# Mutating a helical minibinder against Penicillium thioredoxin

The starting design was a 94-residue minibinder that laid its second and third helices against a thioredoxin from Penicillium. All structures here were computed, and every verdict on binding came from a prediction of interface quality, with nothing measured.

Target sequence: MPVKEITSMQDFNEALFTDGSVVVLDSWAKSSKPCEAIAPVMEELSEKFDHARFYKMDVGAVDDVAQELGISVTPTVLLFRDGLKITEVVGAHPKTIENAIHEALPSEIHGVGET

Starting binder: MRREEIEAREEELFEKFVRIVERSTGRRLSPEERRQLKRQFRRMAAVLADKAEADPGVKDRLERIALRIARRLGPTEDVTEDVREIFELLRELA

Computed backbone of the complex, before any changes:
């Protein structure tokens, strides 16, 4: 599934209250090399973890959400469940992001053919 | 209804939700837990206001999420009917 774009506070609120799914938000900024570096990683992860919902948000375009979340460094990848932030990864750290998503998903999902 | 009146009624419903959670879990929420719950509640209220007409199932979905949130805060009694009442009143504000 492609990573979906959040363009408003309404988009953000809807994204957070999906059907109990883990929500993965890539907060990024234009002309940022670290943000560019993780964009293809986020697309790969969205295909690998199809039980999670992946979003991206341009912090300059949606600055009300960025301020509410306290985002000061980009990229910051945030994980939510039922509207609650469960963890965040500050900076372009692909393996840390992948591990955070893995740990946020229910154990039953982890056990299907994966270590 | 004026925006300020809607916000005041949302706050009353939030306080009712907190009291239901505290009674059913047998404990008081910390200030941080209360702040997080308020953010979750206000966001759920906004989703309901935006989507109630277009998506008939949104209320039931938000109610299930609210129950899941309550259970994460501690061992709980069954508060399904209390949560349904709160979300019905929220829908009426929209």
């Amino acid at each position: 599934m492609p990573v979906k774009e959040i363009t408003s506070m309404q988009d953000f609120n809807e994204a957070l209250f999906t059907d109990g799914s883990v929500v993965v938000l890539d907060s990024w900024a234009k002309s940022s090399k670290p943000c560019e570096a993780i964009a293809p990683v986020m697309e790969e992860l969205s295909e690998k973890f199809d039980h999670a919902r992946f979003y991206k948000m341009d912090v300059g375009a949606v600055d009300d959400v960025a301020q509410e979340l306290g985002i000061s460094v980009t990229p910051t990848v945030l994980l939510f469940r039922d509207g609650l932030k469960i963890t965040e990864v500050v900076g372009a750290h692909p393996k840390t992001i992948e591990n955070a998503i893995h740990e946020a998903l229910p154990s039953e999902i982890h056990g299907v053919g994966e270590t | 209804m004026r925006r300020e009146e809607i916000e005041a009624r949302e706050e009353e419903l939030f306080e009712k939700f907190v009291r239901i959670v505290e009674r059913s879990t047998g404990r008081r929420l910390s200030p941080e837990e209360r702040r997080q719950l308020k953010r979750q509640f206000r966001r759920m209220a906004a989703v309901l206001a935006d989507k109630a007409e277009a998506d008939p199932g949104v209320k039931d979905r938000l109610e299930r999420i609210a129950l899941r949130i309550a259970r994460r805060l501690g061992p709980t009694e069954d508060v399904t009917e209390d949560v349904r009442e709160i979300f019905e009143l929220l829908r009426e504000l929209a």

Binder residues Met44, Leu62 and Ile65 gathered around Phe17 in a target loop, while the binder's Arg68 and Arg72 formed salt bridges with Asp82 in another. Along helix 2, Arg43 paired with target Glu68, Lys51 paired with target Glu14, and Gln40 hydrogen bonded to the backbone of target Asp82.

Every mutation below was in the binder, and each mutant was built from the running best and compared with it.

## Arg43 to Leu

Changing arginine 43 to leucine gave a mutant predicted to bind far worse. Besides pairing with target Glu68, the arginine had lain against target Phe12, Asn13, Leu16 and Phe17. With leucine, the binder could not be placed reliably. The shorter, neutral side chain probably lacked both the reach and the charge for this site, and the starting design remained the running best.

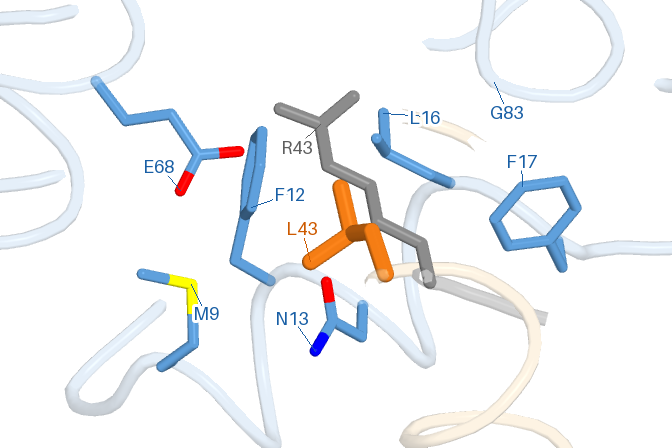
Arginine 43 (gray) to leucine (orange), overlaid on the earlier pose, with target residues including Phe12, Asn13, Leu16, Phe17 and Glu68 in blue. Throughout, dashed lines are the polar contacts of just the one model drawn; only those that persist from model to model count as bonds in the text.

## Pro75 to Ala

With proline 75 to alanine, the design was predicted to bind better. This loop position made no lasting contact with the target before or after, so direct contacts did not explain the gain. Removing proline's backbone restraint may have let the neighboring helices settle differently. Ala75 was carried forward.

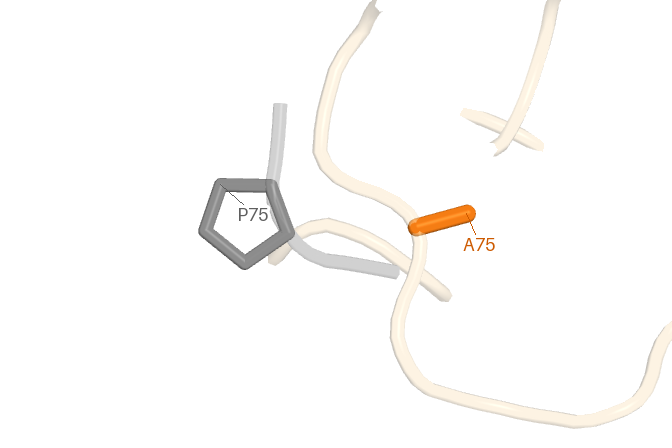
Proline 75 to alanine, with no target residue near enough to show.

## Leu62 to Glu and Ile65 to Val

The mutant combining leucine 62 to glutamate and isoleucine 65 to valine was predicted to bind far worse. Both original helix 3 residues had touched target Phe17, with Ile65 also reaching target Asp82, and no dependable complex emerged without them. A carboxylate against a phenyl ring would be costly to strip of water, although the smaller valine may have contributed too.

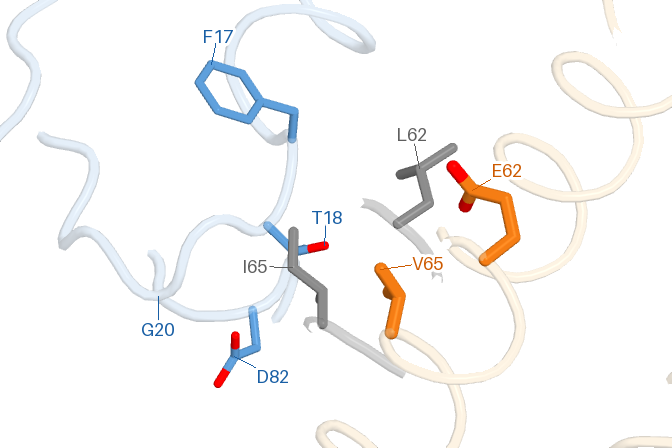
Leucine 62 to glutamate and isoleucine 65 to valine, beside target Phe17, Thr18, Gly20 and Asp82.

## Met44 to Tyr, Leu62 to Val, Arg68 to Met and Arg72 to Tyr

Methionine 44 to tyrosine, leucine 62 to valine, arginine 68 to methionine and arginine 72 to tyrosine together made predicted binding much worse. Met44 and Leu62 had rested on target Phe17, Arg68 had paired with target Asp82, and Arg72 had leaned on target Arg81. The mutant's placement was uncertain. It reshaped the nonpolar cluster and removed positive charge at once, so the loss could not be assigned to either.

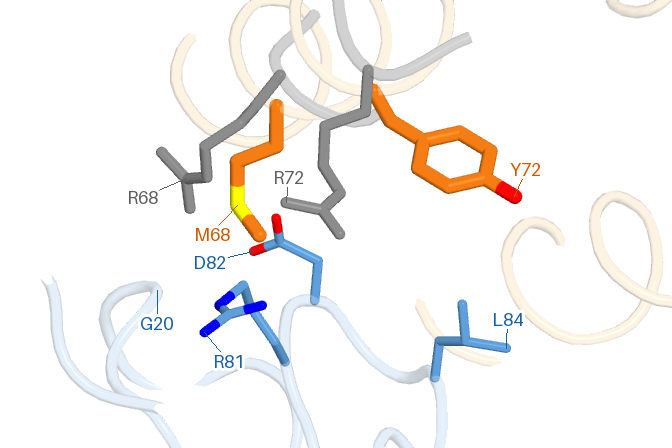
Arginine 68 to methionine and arginine 72 to tyrosine, overlaid on the earlier pose near target Gly20, Arg81, Asp82 and Leu84.

## Arg43 to Phe

Arginine 43 to phenylalanine was predicted to bind far worse. In the running best, the arginine had a salt bridge to target Glu68 and a hydrogen bond to the backbone of target Gly83. The ring could make neither and sat against target Asn13, Glu14 and Phe17.

The binder shifted, gaining polar contacts with target Lys85 and pairing its own Arg39 with target Glu68, while its Gln40, Val47 and Lys51 lost packing. As with leucine, a hydrophobic side chain seemed a poor substitute for arginine's charged tip.

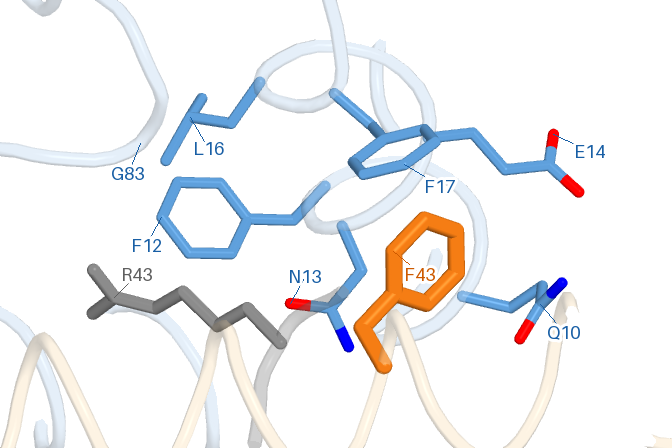
Arginine 43 to phenylalanine, among target residues including Asn13, Glu14, Phe17 and Gly83.

## Arg2 to Ser

Predicted binding stayed about the same after arginine 2 to serine. Neither residue engaged the target from this loop at the start of the chain, which fit the neutral result. The running best was unchanged.

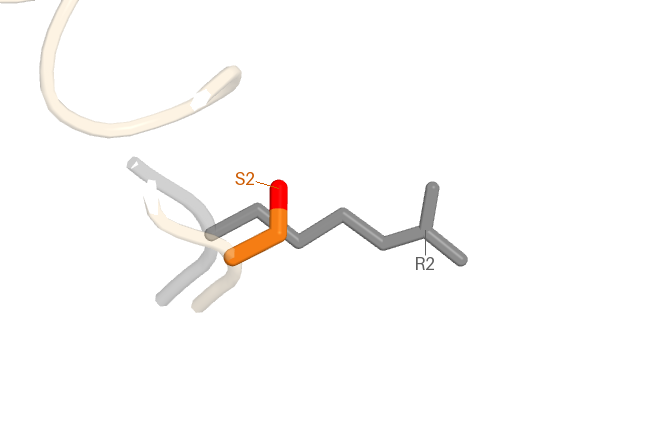
Arginine 2 to serine, with no target residue within drawing range.

## Gln40 to Tyr and Leu62 to Trp

Pairing glutamine 40 to tyrosine with leucine 62 to tryptophan produced a design predicted to bind much worse. Gln40 had bonded to the backbone of target Asp82 and touched target Leu84, while Leu62 had met target Phe17. No trustworthy arrangement was found for the mutant. The large rings may have crowded the interface, and the glutamine's amide was gone as well.

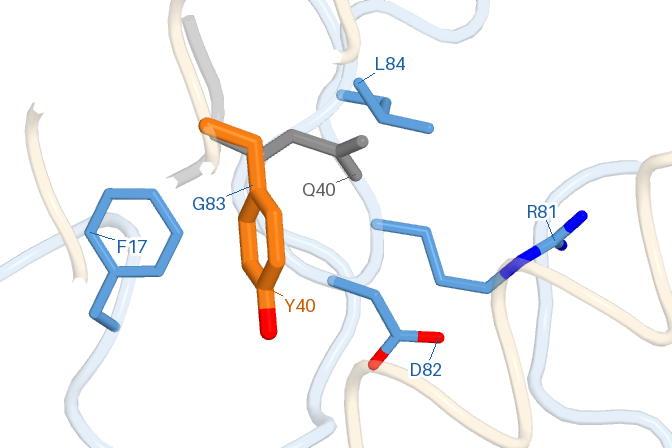
Glutamine 40 to tyrosine, near target Phe17 and the stretch from Arg81 to Leu84.

## Ile6 to Val, Val21 to Ile, Thr25 to Ala and Glu92 to Ala

A mutant carrying isoleucine 6 to valine, valine 21 to isoleucine, threonine 25 to alanine and glutamate 92 to alanine was predicted to bind about as well as the running best. These positions in helices 1 and 4 had no persistent target contact in either form. The mutations appeared tolerated as a group but were not kept.

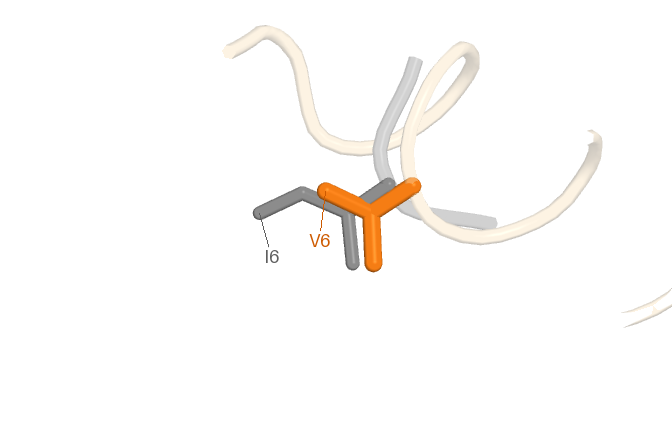
Isoleucine 6 to valine, with no target residue close enough to appear.

## Gln36 to Met, Arg43 to Leu, Ala46 to Gln and Arg72 to Ala

Binding was predicted to be far worse with glutamine 36 to methionine, arginine 43 to leucine, alanine 46 to glutamine and arginine 72 to alanine. Gln36 had touched target Leu84, Ala46 had grazed target Asn13, and Arg72 had met target Arg81. The new contacts could not be established. Leu43, which cannot pair with target Glu68, had already been damaging alone and may have been enough to cause this result.

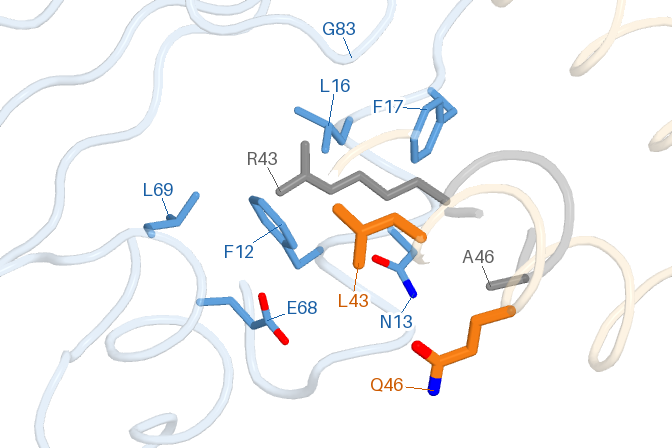
Arginine 43 to leucine and alanine 46 to glutamine, with target residues including Asn13, Leu16, Phe17 and Glu68.

## Ala46 to Ser

Alanine 46 to serine left predicted binding essentially unchanged. Both small side chains only brushed target Asn13 from helix 2, and the added hydroxyl apparently found no useful partner. Alanine stayed.

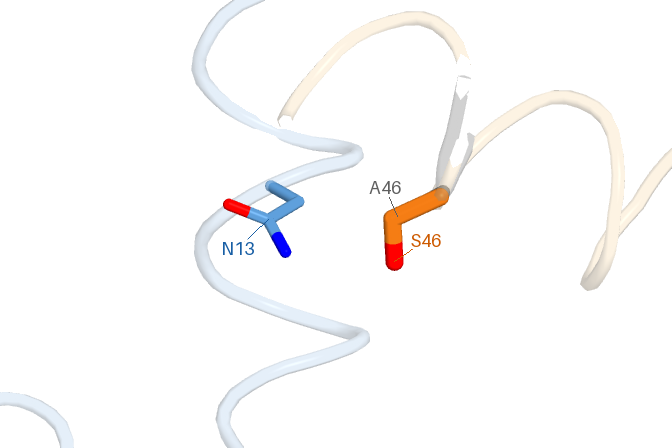
Alanine 46 to serine, next to target Asn13.

## Arg68 to His

The single mutation arginine 68 to histidine made the predicted binding far worse. Arginine had lain against target Asp82 and formed a salt bridge with it, whereas histidine scarcely reached it. Binder Arg43 also lost its contact with target Asn13. Histidine is shorter and mostly uncharged at neutral pH, which suggested that this helix 3 position needed a long, positive side chain.

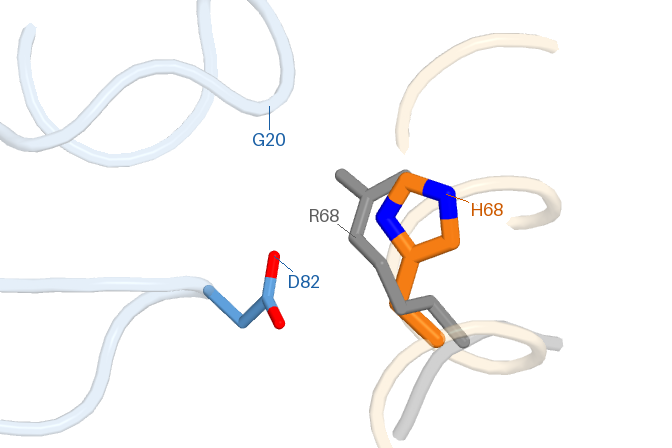
Arginine 68 to histidine, beside target Gly20 and Asp82.

## Met44 to Gly and Arg61 to Lys

Methionine 44 to glycine, together with arginine 61 to lysine, was predicted to bind worse. Glycine retained little of methionine's contact with target Phe17. Arg61 had hydrogen bonded to the backbones of target Phe17 and Thr18, and lysine kept only the bond to Phe17 while touching target Asp19.

Binder Gln40 and Val47 picked up contacts with target Phe17, and binder Arg64 paired with target Asp19, but these apparently did not compensate. Lost packing, the missing hydrogen bond and glycine's tendency to loosen helices were all plausible causes.

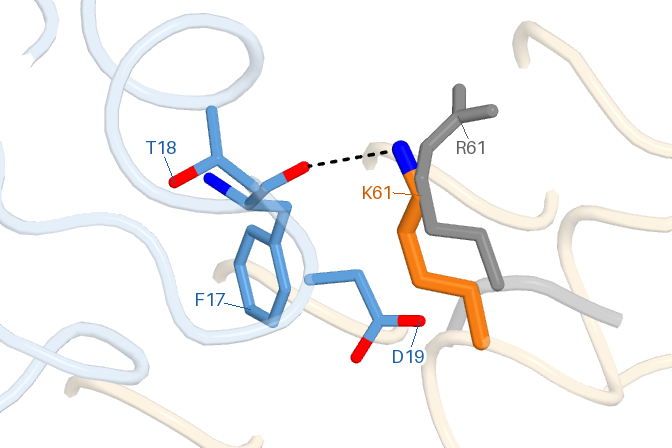
Arginine 61 to lysine, alongside target Phe17, Thr18 and Asp19.

## Ile20 to Val and Arg39 to Leu

The mutant with isoleucine 20 to valine and arginine 39 to leucine was predicted to bind better. Position 20 in helix 1 stayed off the target. In helix 2, Arg39 had held no stable contact, and Leu39 only skimmed target Leu84, while binder Arg43 lost its packing against target Asn13. These small changes did not account for the gain, and neither mutation was tested alone. Both joined Ala75 in the running best.

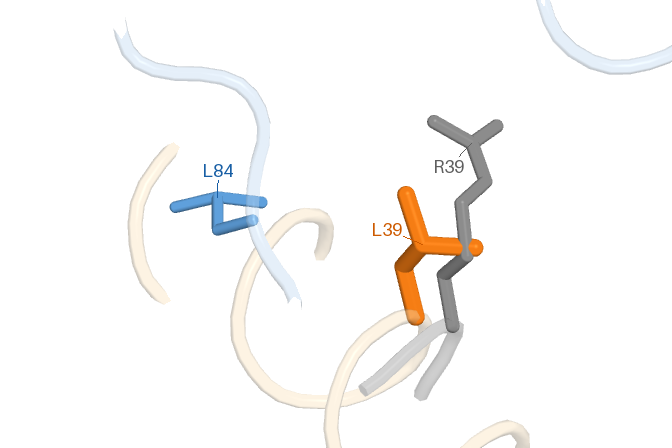
Arginine 39 to leucine, near target Leu84.

## Gln36 to Phe, Gln40 to Arg, Lys51 to Arg and Ile65 to Thr

Combining glutamine 36 to phenylalanine, glutamine 40 to arginine, lysine 51 to arginine and isoleucine 65 to threonine led to much worse predicted binding. The glutamines had touched target Leu84, with Gln40 also bonding to the backbone of target Asp82. Lys51 had paired with target Glu14, and Ile65 had spanned target Phe17 and Asp82. With so much altered and no credible bound structure, the cause remained unresolved.

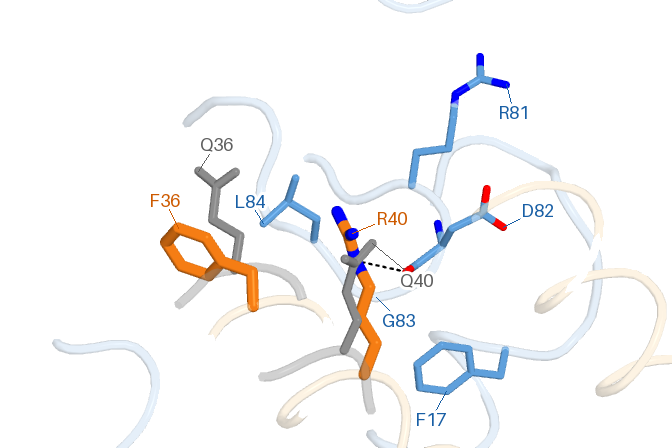
Glutamine 36 to phenylalanine and glutamine 40 to arginine, with target Phe17 and Arg81 through Leu84.

## Gln40 to Tyr

On its own, glutamine 40 to tyrosine was predicted to bind far worse. The ring settled against target Phe17, Gly83 and Leu84, but the hydrogen bond to the backbone of target Asp82 disappeared. Binder Arg43 also lost its bond to target Gly83, and binder Gln36 left target Leu84. Despite some new packing elsewhere, the bulky ring seemed to disrupt the polar fit along this target loop.

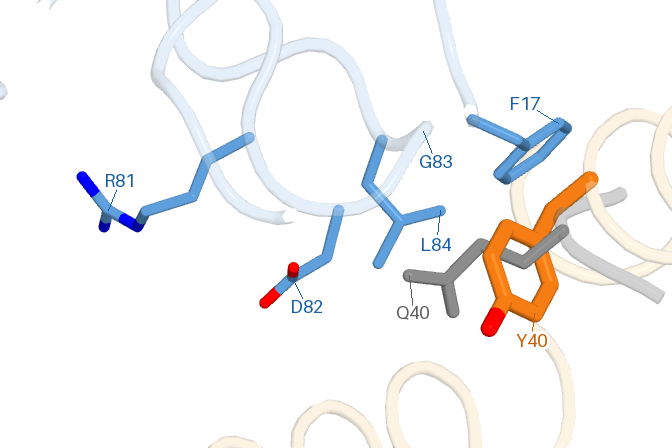
Glutamine 40 to tyrosine, with target Phe17, Arg81, Asp82, Gly83 and Leu84.

## Leu39 to Asp and Ile65 to Asp

Worse binding was predicted for leucine 39 to aspartate plus isoleucine 65 to aspartate. Position 39 lost its light touch on target Leu84, and binder Gln36 and Gln40 left that residue for target Lys85 and Gly83, respectively. Asp65 still contacted target Phe17 but put a negative charge close to target Asp82. Repulsion there was a likely contributor, though its effect was not isolated.

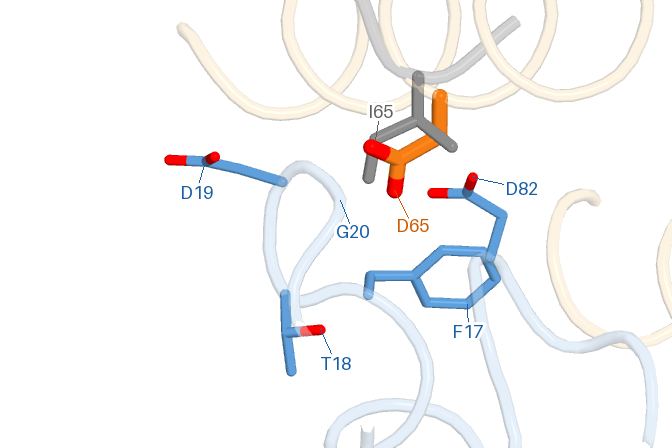
Isoleucine 65 to aspartate, near target Phe17 through Gly20 and Asp82.

## Arg43 to Gln, Lys51 to Asn, Leu62 to Phe and Arg72 to Ile

With arginine 43 to glutamine, lysine 51 to asparagine, leucine 62 to phenylalanine and arginine 72 to isoleucine, the design was predicted to bind far worse. The replaced basic residues had formed salt bridges with target Glu68, Glu14 and Asp82, and Leu62 had sat against target Phe17. The mutant had no well-defined position on the target, plausibly because so much charge pairing was removed, although the larger ring may also have interfered.

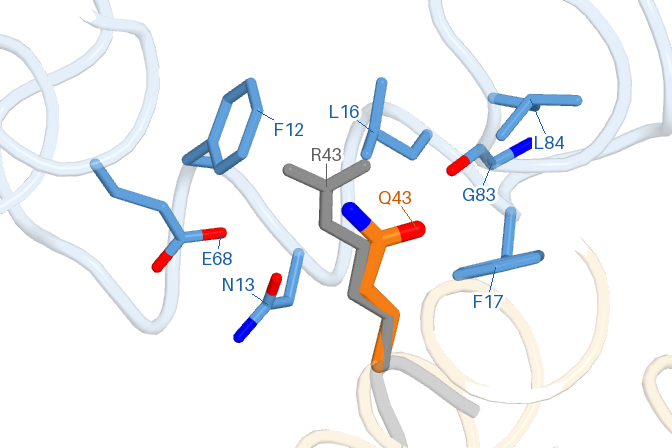
Arginine 43 to glutamine, overlaid on the earlier pose with target residues including Phe12, Leu16, Phe17, Glu68 and Gly83.

## Arg2 to Ser, Glu63 to Ala, Ile65 to Gln and Arg91 to Ala

Arginine 2 to serine, glutamate 63 to alanine, isoleucine 65 to glutamine and arginine 91 to alanine gave a mutant predicted to bind better, and all were kept. Only position 65 contacted the target. Glutamine preserved the packing against target Phe17 and Asp82 while adding hydrogen bonds to Asp82 and the backbone of target Leu16. Unlike aspartate, its neutral amide can donate hydrogen bonds beside an acid.

Elsewhere, binder Leu39 met target Glu68, and binder Gln36 and Gln40 left target Leu84. Gln40 also traded its backbone hydrogen bond for packing against target Asp82 and Gly83. Gln65 offered the most direct explanation, and Ser2 had been neutral alone, but the alanines could not be ruled out.

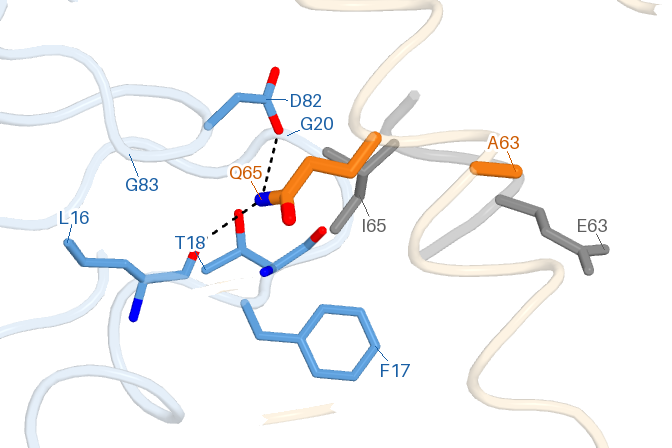
Isoleucine 65 to glutamine and glutamate 63 to alanine, with target residues including Leu16, Phe17 and Asp82.

## The resulting design

That mutant was the best overall and was predicted to bind far better than the start. It differed from the starting binder by Ser2, Val20, Leu39, Ala63, Gln65, Ala75 and Ala91.

Final binder: MSREEIEAREEELFEKFVRVVERSTGRRLSPEERRQLKLQFRRMAAVLADKAEADPGVKDRLARQALRIARRLGATEDVTEDVREIFELLAELA

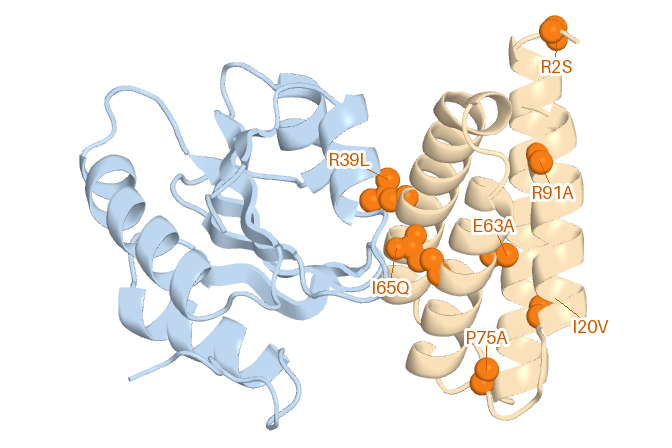
The whole final complex, with the target pale blue, the binder pale orange and side chains that differ from the start as orange spheres.

## What this target wants from a binder

The predictions favored long, positive side chains facing the target's acids. Single mutations gave the clearest support to binder Arg43, opposite target Glu68 and Gly83, and binder Arg68, opposite target Asp82. Binder Lys51 and Arg72 also formed salt bridges but were only mutated in groups.

Around target Phe17, the favored designs kept nonpolar residues at binder positions 44, 47 and 62. At binder position 65, between target Phe17 and Asp82, the best design used a glutamine that both packed and hydrogen bonded. Glutamine was also preferred to tyrosine at binder position 40, perhaps more for its slim shape than for a hydrogen bond that the final design lacked.

The predictions argued against replacing Arg43 or Arg68, or putting a bulky ring at position 40. With less certainty, since those mutations came in groups, they also disfavored acids at 62 or 65, resizing Leu62, and glycine at 44.